Engineer: What is the target, and where does the binder sit?

Analyst: It is an ArpU family phage transcriptional regulator from Aerococcus christensenii, possibly just one domain of it. The binder, a nanobody, sits where the two ends of the target chain come together. All structures and binding effects here are computed, and none is measured.

Engineer: The target sequence is: MLDLINEKQTIASVTAFLKEYATIKRLSGIIGKVTTDYSFLPSSVPSSSDGPMFRILERREKAQNQVKAIHEAFELLSEEGKELLRLKFTIEPKMTDENIAYRLGVSSASYYRLLKKYKIQFAEAYKGGELLVFKE

The starting nanobody, numbered sequentially rather than by an antibody scheme, is: EVQLVESGGGLVQPGGSLRLSCAASGFTFKNYLMSWVRQAPGKGLEWVSYIAGYGTKTNYADSVKGRFTISRDNSKNTLYLQMNSLRAEDTASYYCARISVSRNTFDVWGQGTLVTVSS

Computed backbone of the complex, before any changes:
């Protein structure tokens, strides 16, 4: 009875999300280079939640929250799961799957089995299951 | 200690409503999918509903769709089941359960709360 998730779709959901890690991390760290030029604004223009500075800060805050949630999810995995996903998705330059398997001391077949397992565990851990795709 | 405690059960007439609560403690509530499961007298367990940790995804058994609403308040560590348009067949003990997707099981259970739907 407890067969709640579509594993293929969940793995795809996690993969698509974590491939964006570098972008999310970069957005979370936007500082110092954002130029707000108030000389273009009339002195009487009221502050607005739709202003360019508000949108930049909103994007940064969203990205900061996402990075925090990714880290929290990694901490819920075993040390092997955390390290495998870190090597696959969060480091630059990117490593090949073969080199990751070698570094972890596992066969290629074991590596792909573990990668699938840890992606599903990440989907469960990230924001209480937000990346899980449920069967209809 | 990880603990789930249900409340809100009782006797209600057909067509009536009840709201069940489940107080959670001893774990980070928002990180877990939660479920309601029921057991009618003399019968096996029947899954009723689940809700994802941030409340953004829910699902229901066909027998309760449109009548029951699962919700959660993560600030109060509490799971809810709003039951409307109750029928005699909804008579059961209702259990709050924590889901472990990786173990494909309910890994923490409450003691249950009895709902009786009767004239």
């Amino acid at each position: 009875m407890l067969d709640l998730i579509n594993e293929k779709q969940t793995i795809a959901s996690v993969t698509a999300f974590l491939k964006e890690y570098a972008t999310i991390k970069r957005l979370s760290g936007i500082i110092g280079k954002v130029t707000t030029d108030y000389s273009f604004l009339p002195s009487s223009v009221p502050s607005s939640s739709d202003g360019p500075m508000f949108r930049i800060l909103e994007r940064r805050e969203k990205a900061q929250n996402q990075v925090k949630a990714i880290h929290e999810a990694f901490e819920l995995l075993s040390e092997e799961g955390k390290e495998l996903l870190r090597l696959k998705f969060t480091i630059e330059p990117k490593m090949t799957d073969e080199n990751i398997a070698y570094r972890l001391g596992v066969s290629s077949a074991s590596y792909y089995r573990l990668l699938k397992k840890y992606k599903i565990q990440f989907a469960e851990a990230y924001k209480g299951g937000e990346l899980l795709v449920f069967k209809e | 200690e990880v603990q789930l405690v249900e409340s809100g059960g009782g006797l209600v007439q057909p067509g009536g409503s009840l709201r069940l609560s489940c107080a959670a403690s001893g774990f980070t509530f928002k990180n877990y999918l939660m479920s309601w499961v029921r057991q009618a007298p003399g019968k096996g367990l029947e899954w009723v509903s689940y809700i994802a940790g941030y409340g953004t995804k829910t699902n229901y058994a066909d027998s309760v769709k449109g009548r029951f609403t699962i919700s959660r308040d993560n600030s109060k560590n509490t799971l809810y089941l709003q039951m409307n348009s109750l029928r005699a067949e909804d008579t059961a003990s209702y259990y709050c359960a924590r889901i472990s997707v990786s173990r494909n099981t309910f890994d923490v259970w409450g003691q249950g709360t009895l709902v009786t739907v009767s004239s």

How do they meet?

Analyst: The binder's CDR1 and CDR2 loops lie against the target's C-terminal loop, between K127 and F134. CDR3 reaches L2 and I5 near the target's N-terminus, along with helical E124 and loop residue L132.

Engineer: We begin with G to N at position 53, in CDR2. The glycine makes a backbone-to-backbone hydrogen bond with target G128. What happens?

Analyst: Predicted binding is reduced, so the starting design remains the running best. The variant has no reliable placement on the target. Asparagine may be awkward where the backbones approach so closely.

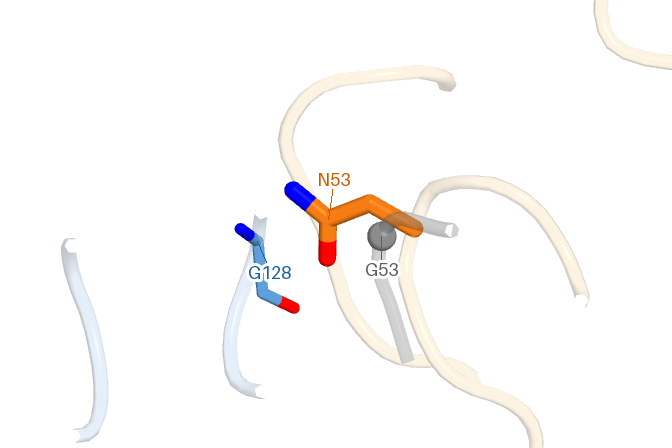
G to N at binder position 53 near target G128, with the old side chain gray, the new one orange and target residues blue. Dashes in these pictures mark polar contacts in a single prediction; the description keeps to bonds found in a majority of the models.

Engineer: What about G to S at position 53, at that same backbone contact?

Analyst: Predicted binding is essentially unchanged, and glycine stays. Serine keeps the bond, adds another to the G128 backbone and rests against that residue. Binder Y54, N104 and F106 also gain contacts, all without a net benefit.

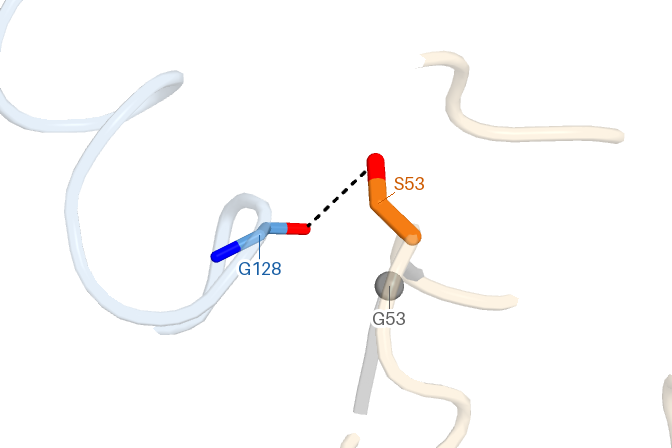
G to S at binder position 53, beside target G128.

Engineer: Next is V to M at position 101, in CDR3. Valine nestles against target I5, E124 and L132, and its backbone hydrogen-bonds to E124.

Analyst: This variant is expected to be a weaker binder and is dropped. No trustworthy pose emerges, but a spot enclosed by both ends of the target plausibly suits compact valine better than long methionine.

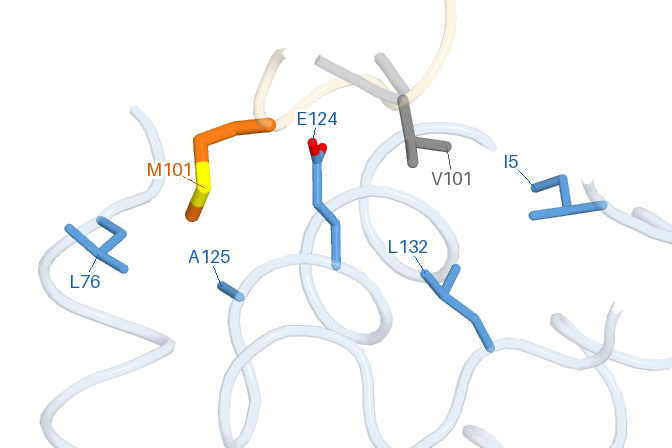
V to M at binder position 101, laid onto the earlier design's pose, with target I5, L76, E124, A125 and L132.

Engineer: And Y to D at position 50? That CDR2 tyrosine lies against target F134.

Analyst: The substitution is predicted to weaken binding, so tyrosine stays. The variant's position on the target is uncertain. Replacing an aromatic ring with a short, charged group probably leaves F134 without a suitable partner.

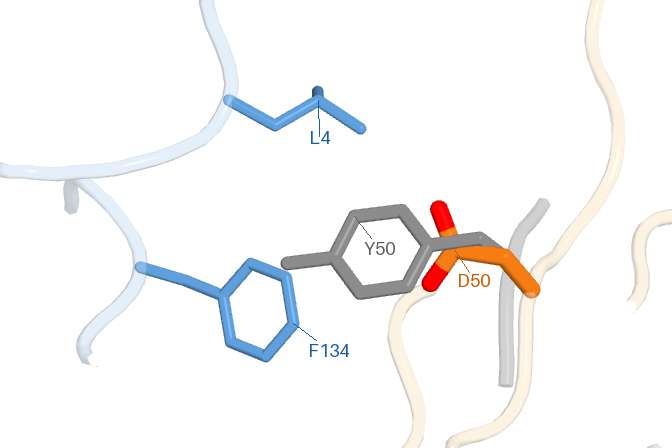
Y to D at binder position 50, with target L4 and F134.

Engineer: In CDR1, take Y to I at position 32. The tyrosine only grazes target G128.

Analyst: Predicted binding is about the same, and the running best stands. Isoleucine is just as marginal a contact, suggesting that this side chain contributes little.

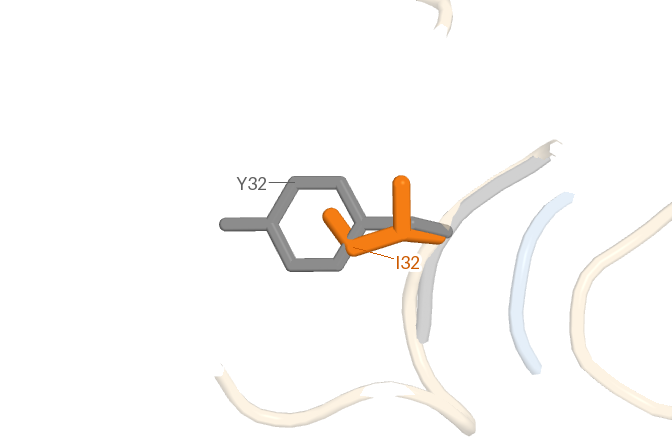
Y to I at binder position 32, with no target residue close enough to be drawn.

Engineer: Its neighbor leans on target L132 and F134. How does L to I at position 33 fare?

Analyst: It leaves predicted binding much as it is, so leucine is kept. Isoleucine holds both contacts and reaches target G129, while binder F106 picks up target L4. Either hydrophobic shape appears to serve.

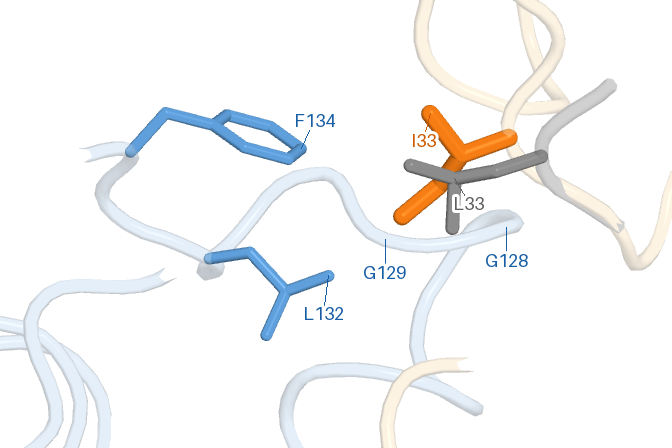
L to I at binder position 33, with target G128, G129, L132 and F134.

Engineer: Now G to T at position 53, again where the backbone bonds to target G128.

Analyst: There is no clear change in predicted binding, and glycine remains. Threonine preserves that bond and adds one to the G128 backbone. The pose shifts, bringing binder K57, I99 and N104 against target E130, F134 and I5, respectively. Small hydroxyl side chains seem tolerable in this design.

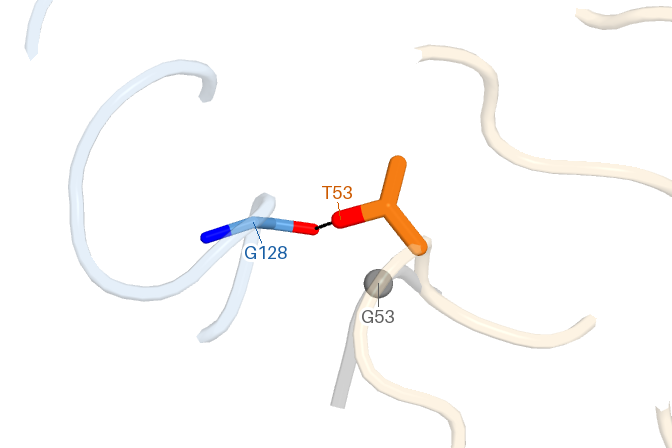
G to T at binder position 53, beside target G128.

Engineer: This round combines N to K at position 104 and T to V at position 105, in CDR3. Asparagine hydrogen-bonds to the backbone of target L2, which threonine only brushes.

Analyst: Predicted binding is greatly improved, and the pair enters the running best. K104 lies along target M1 and L2, bonds backbone to backbone with L2 and forms a salt bridge with E7. V105 still hardly meets L2. Elsewhere, binder S102 gains a hydrogen bond to target E124, and K57 settles against E130. Lysine's long chain and positive tip look well matched to this patch, but neither substitution is tested alone, so the gain belongs to the pair.

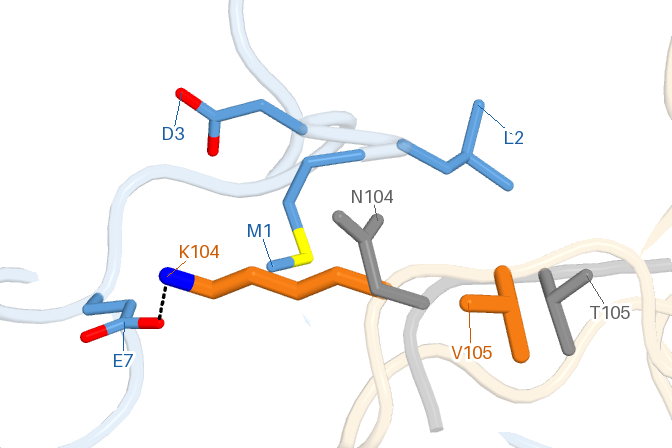
N to K at binder position 104 and T to V at position 105, with target M1, L2, D3 and E7.

Engineer: What does V to L at position 105 do, given valine's glancing contact with target L2?

Analyst: Predicted binding is effectively unchanged, and valine stays. Leucine barely reaches L2 either, so the extra carbon apparently finds nothing to grip.

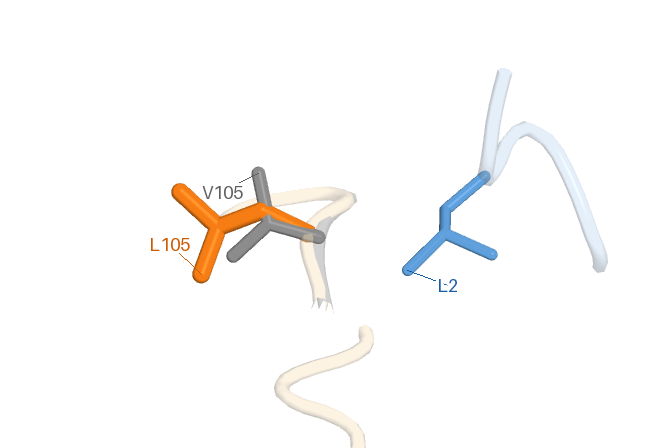
V to L at binder position 105, near target L2.

Engineer: Consider K to L at position 57, in CDR2. Lysine hydrogen-bonds to the backbone of target E130 and L132, and rests on E130 and F134.

Analyst: The result is expected to be a weaker binder, so lysine is retained. Leucine keeps only the F134 contact. Its side chain cannot donate hydrogen bonds, and a new bond from binder T56 to target E130 apparently fails to compensate.

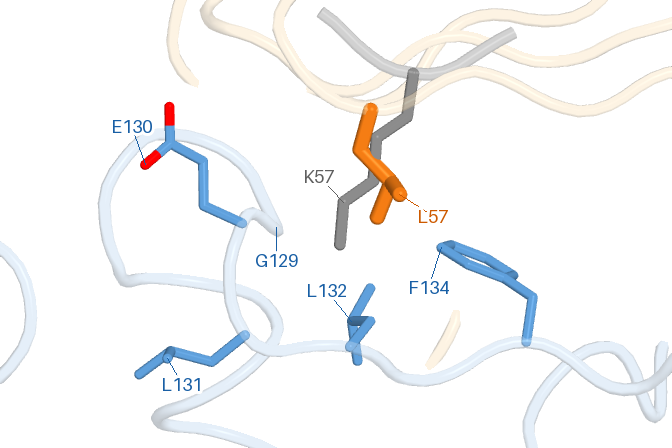
K to L at binder position 57, with target G129, E130, L131, L132 and F134.

Engineer: Next come Y to E at position 54 and V to Y at position 105. The CDR2 tyrosine covers target K127 and G128, while valine skims L2.

Analyst: Together they are predicted to weaken binding, and neither is kept. Binder E54 scarcely reaches K127 despite the opposite charge, and Y105 stays peripheral. Binder K104 loses its M1 contact and its backbone bond with L2, and I99 leaves target L4, although L33, S100 and S102 gain contacts on the target's helix. Losing the ring at 54 or adding bulk at 105 could be responsible.

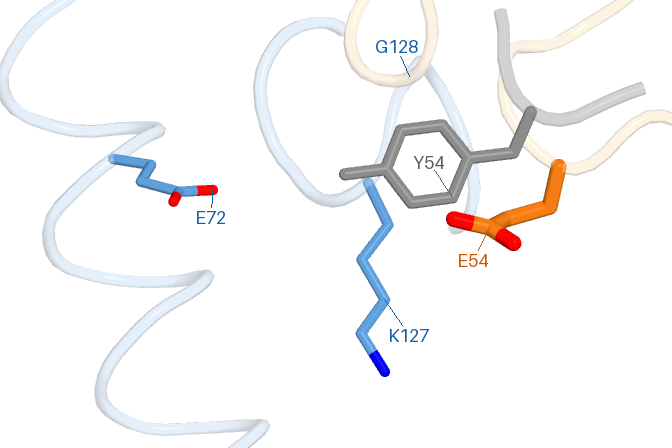
Y to E at binder position 54, with target E72, K127 and G128.

Engineer: How about F to Y at position 106? This CDR3 ring sits against target L2.

Analyst: Predicted binding is improved, and Y106 joins the running best. Tyrosine sits against L2 as well, so the contacts do not explain the gain.

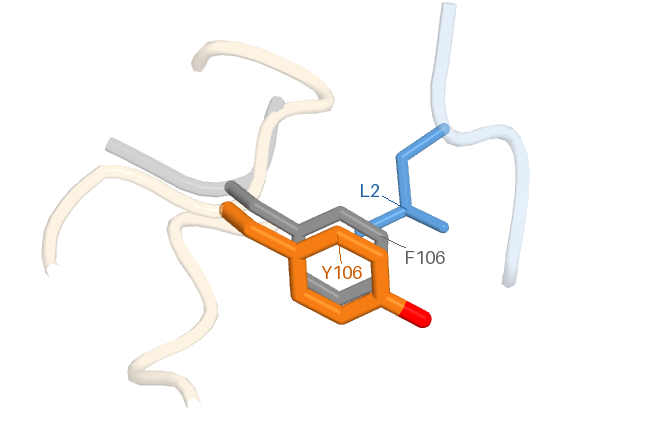
F to Y at binder position 106, against target L2.

Engineer: Then K to W at position 57, replacing the lysine that bonds to the target's E130 and L132 backbone and touches E130 and F134.

Analyst: That is predicted to weaken binding sharply, and lysine stays. The pose moves, and tryptophan contacts only F134. As with leucine, hydrophobic contact seems a poor replacement for a flexible hydrogen-bond donor, and the bulky ring may add crowding.

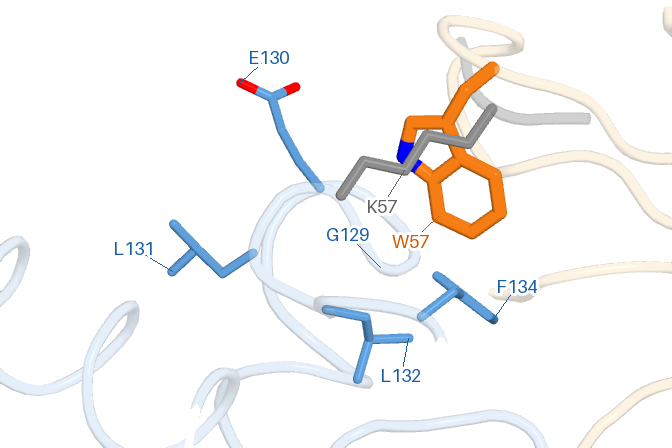
K to W at binder position 57, with target G129, E130, L131, L132 and F134.

Engineer: What of A to I at position 52, in CDR2? Alanine makes only faint contact with target G128.

Analyst: This design is expected to be a stronger binder and becomes the running best. Isoleucine reaches target E130 and F134, probably filling space that alanine leaves empty. Binder N31 also meets target L76. K57 gives up its packing against E130 and its bond to L132, but keeps its bond to the E130 backbone.

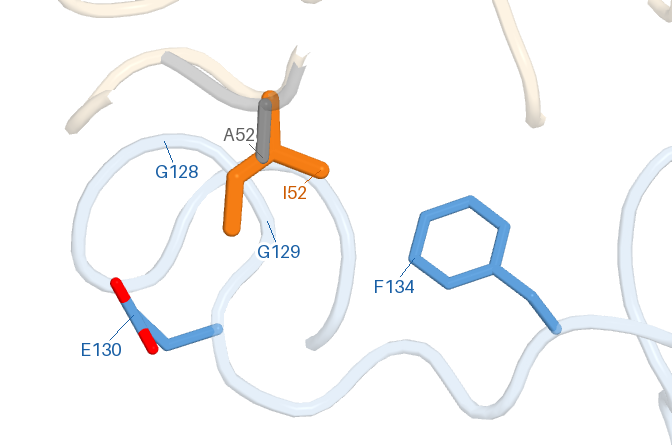
A to I at binder position 52, with target G128, G129, E130 and F134.

Engineer: With I52 in place, we revisit G to S at position 53. Glycine still bonds to the backbone of target G128.

Analyst: Predicted binding is greatly reduced, so glycine is kept. Serine holds the backbone bond and touches G128, but binder I52, T56 and K57 lose their packing or hydrogen bonds with target E130. The same substitution is neutral in the starting design, so the loop may have less room to adjust with isoleucine next door.

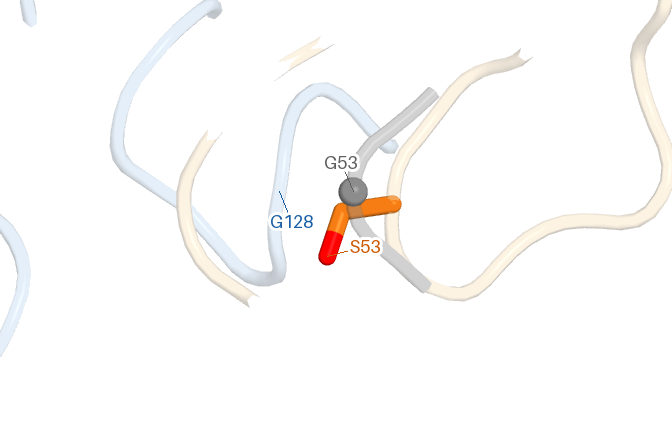
G to S at binder position 53 in the I52 design, beside target G128.

Engineer: Which design comes out best overall?

Analyst: The one carrying I52, K104, V105 and Y106. It is expected to be a far stronger binder than the start, and its interface is modelled with confidence. Its sequence is: EVQLVESGGGLVQPGGSLRLSCAASGFTFKNYLMSWVRQAPGKGLEWVSYIIGYGTKTNYADSVKGRFTISRDNSKNTLYLQMNSLRAEDTASYYCARISVSRKVYDVWGQGTLVTVSS

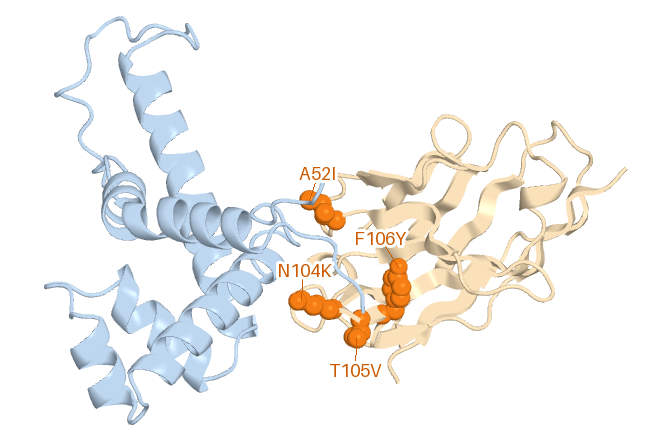
The final complex, with the target pale blue, the binder pale orange and side chains that differ from the start as orange spheres.

Engineer: So what does this target want from a binder?

Analyst: The predictions favor a grip on both ends of its chain. Around target F134, they favor hydrophobic side chains: leucine or isoleucine at binder position 33, tyrosine at 50 and isoleucine at 52. Along target K127 to E130, they favor glycine at 53 for the close backbone contact and lysine at 57 as a hydrogen-bond donor, with Y54 retained over K127.

In CDR3, they favor compact V101 among target I5, E124 and L132, and Y106 against L2. K104, adopted together with V105, supplies the salt bridge to target E7. Binder positions 32 and 105 hardly engage the target.

They argue against aspartate at 50, methionine at 101, leucine or tryptophan at 57, and E54 combined with Y105. They also disfavor asparagine at 53, and even serine there once the other substitutions are in place.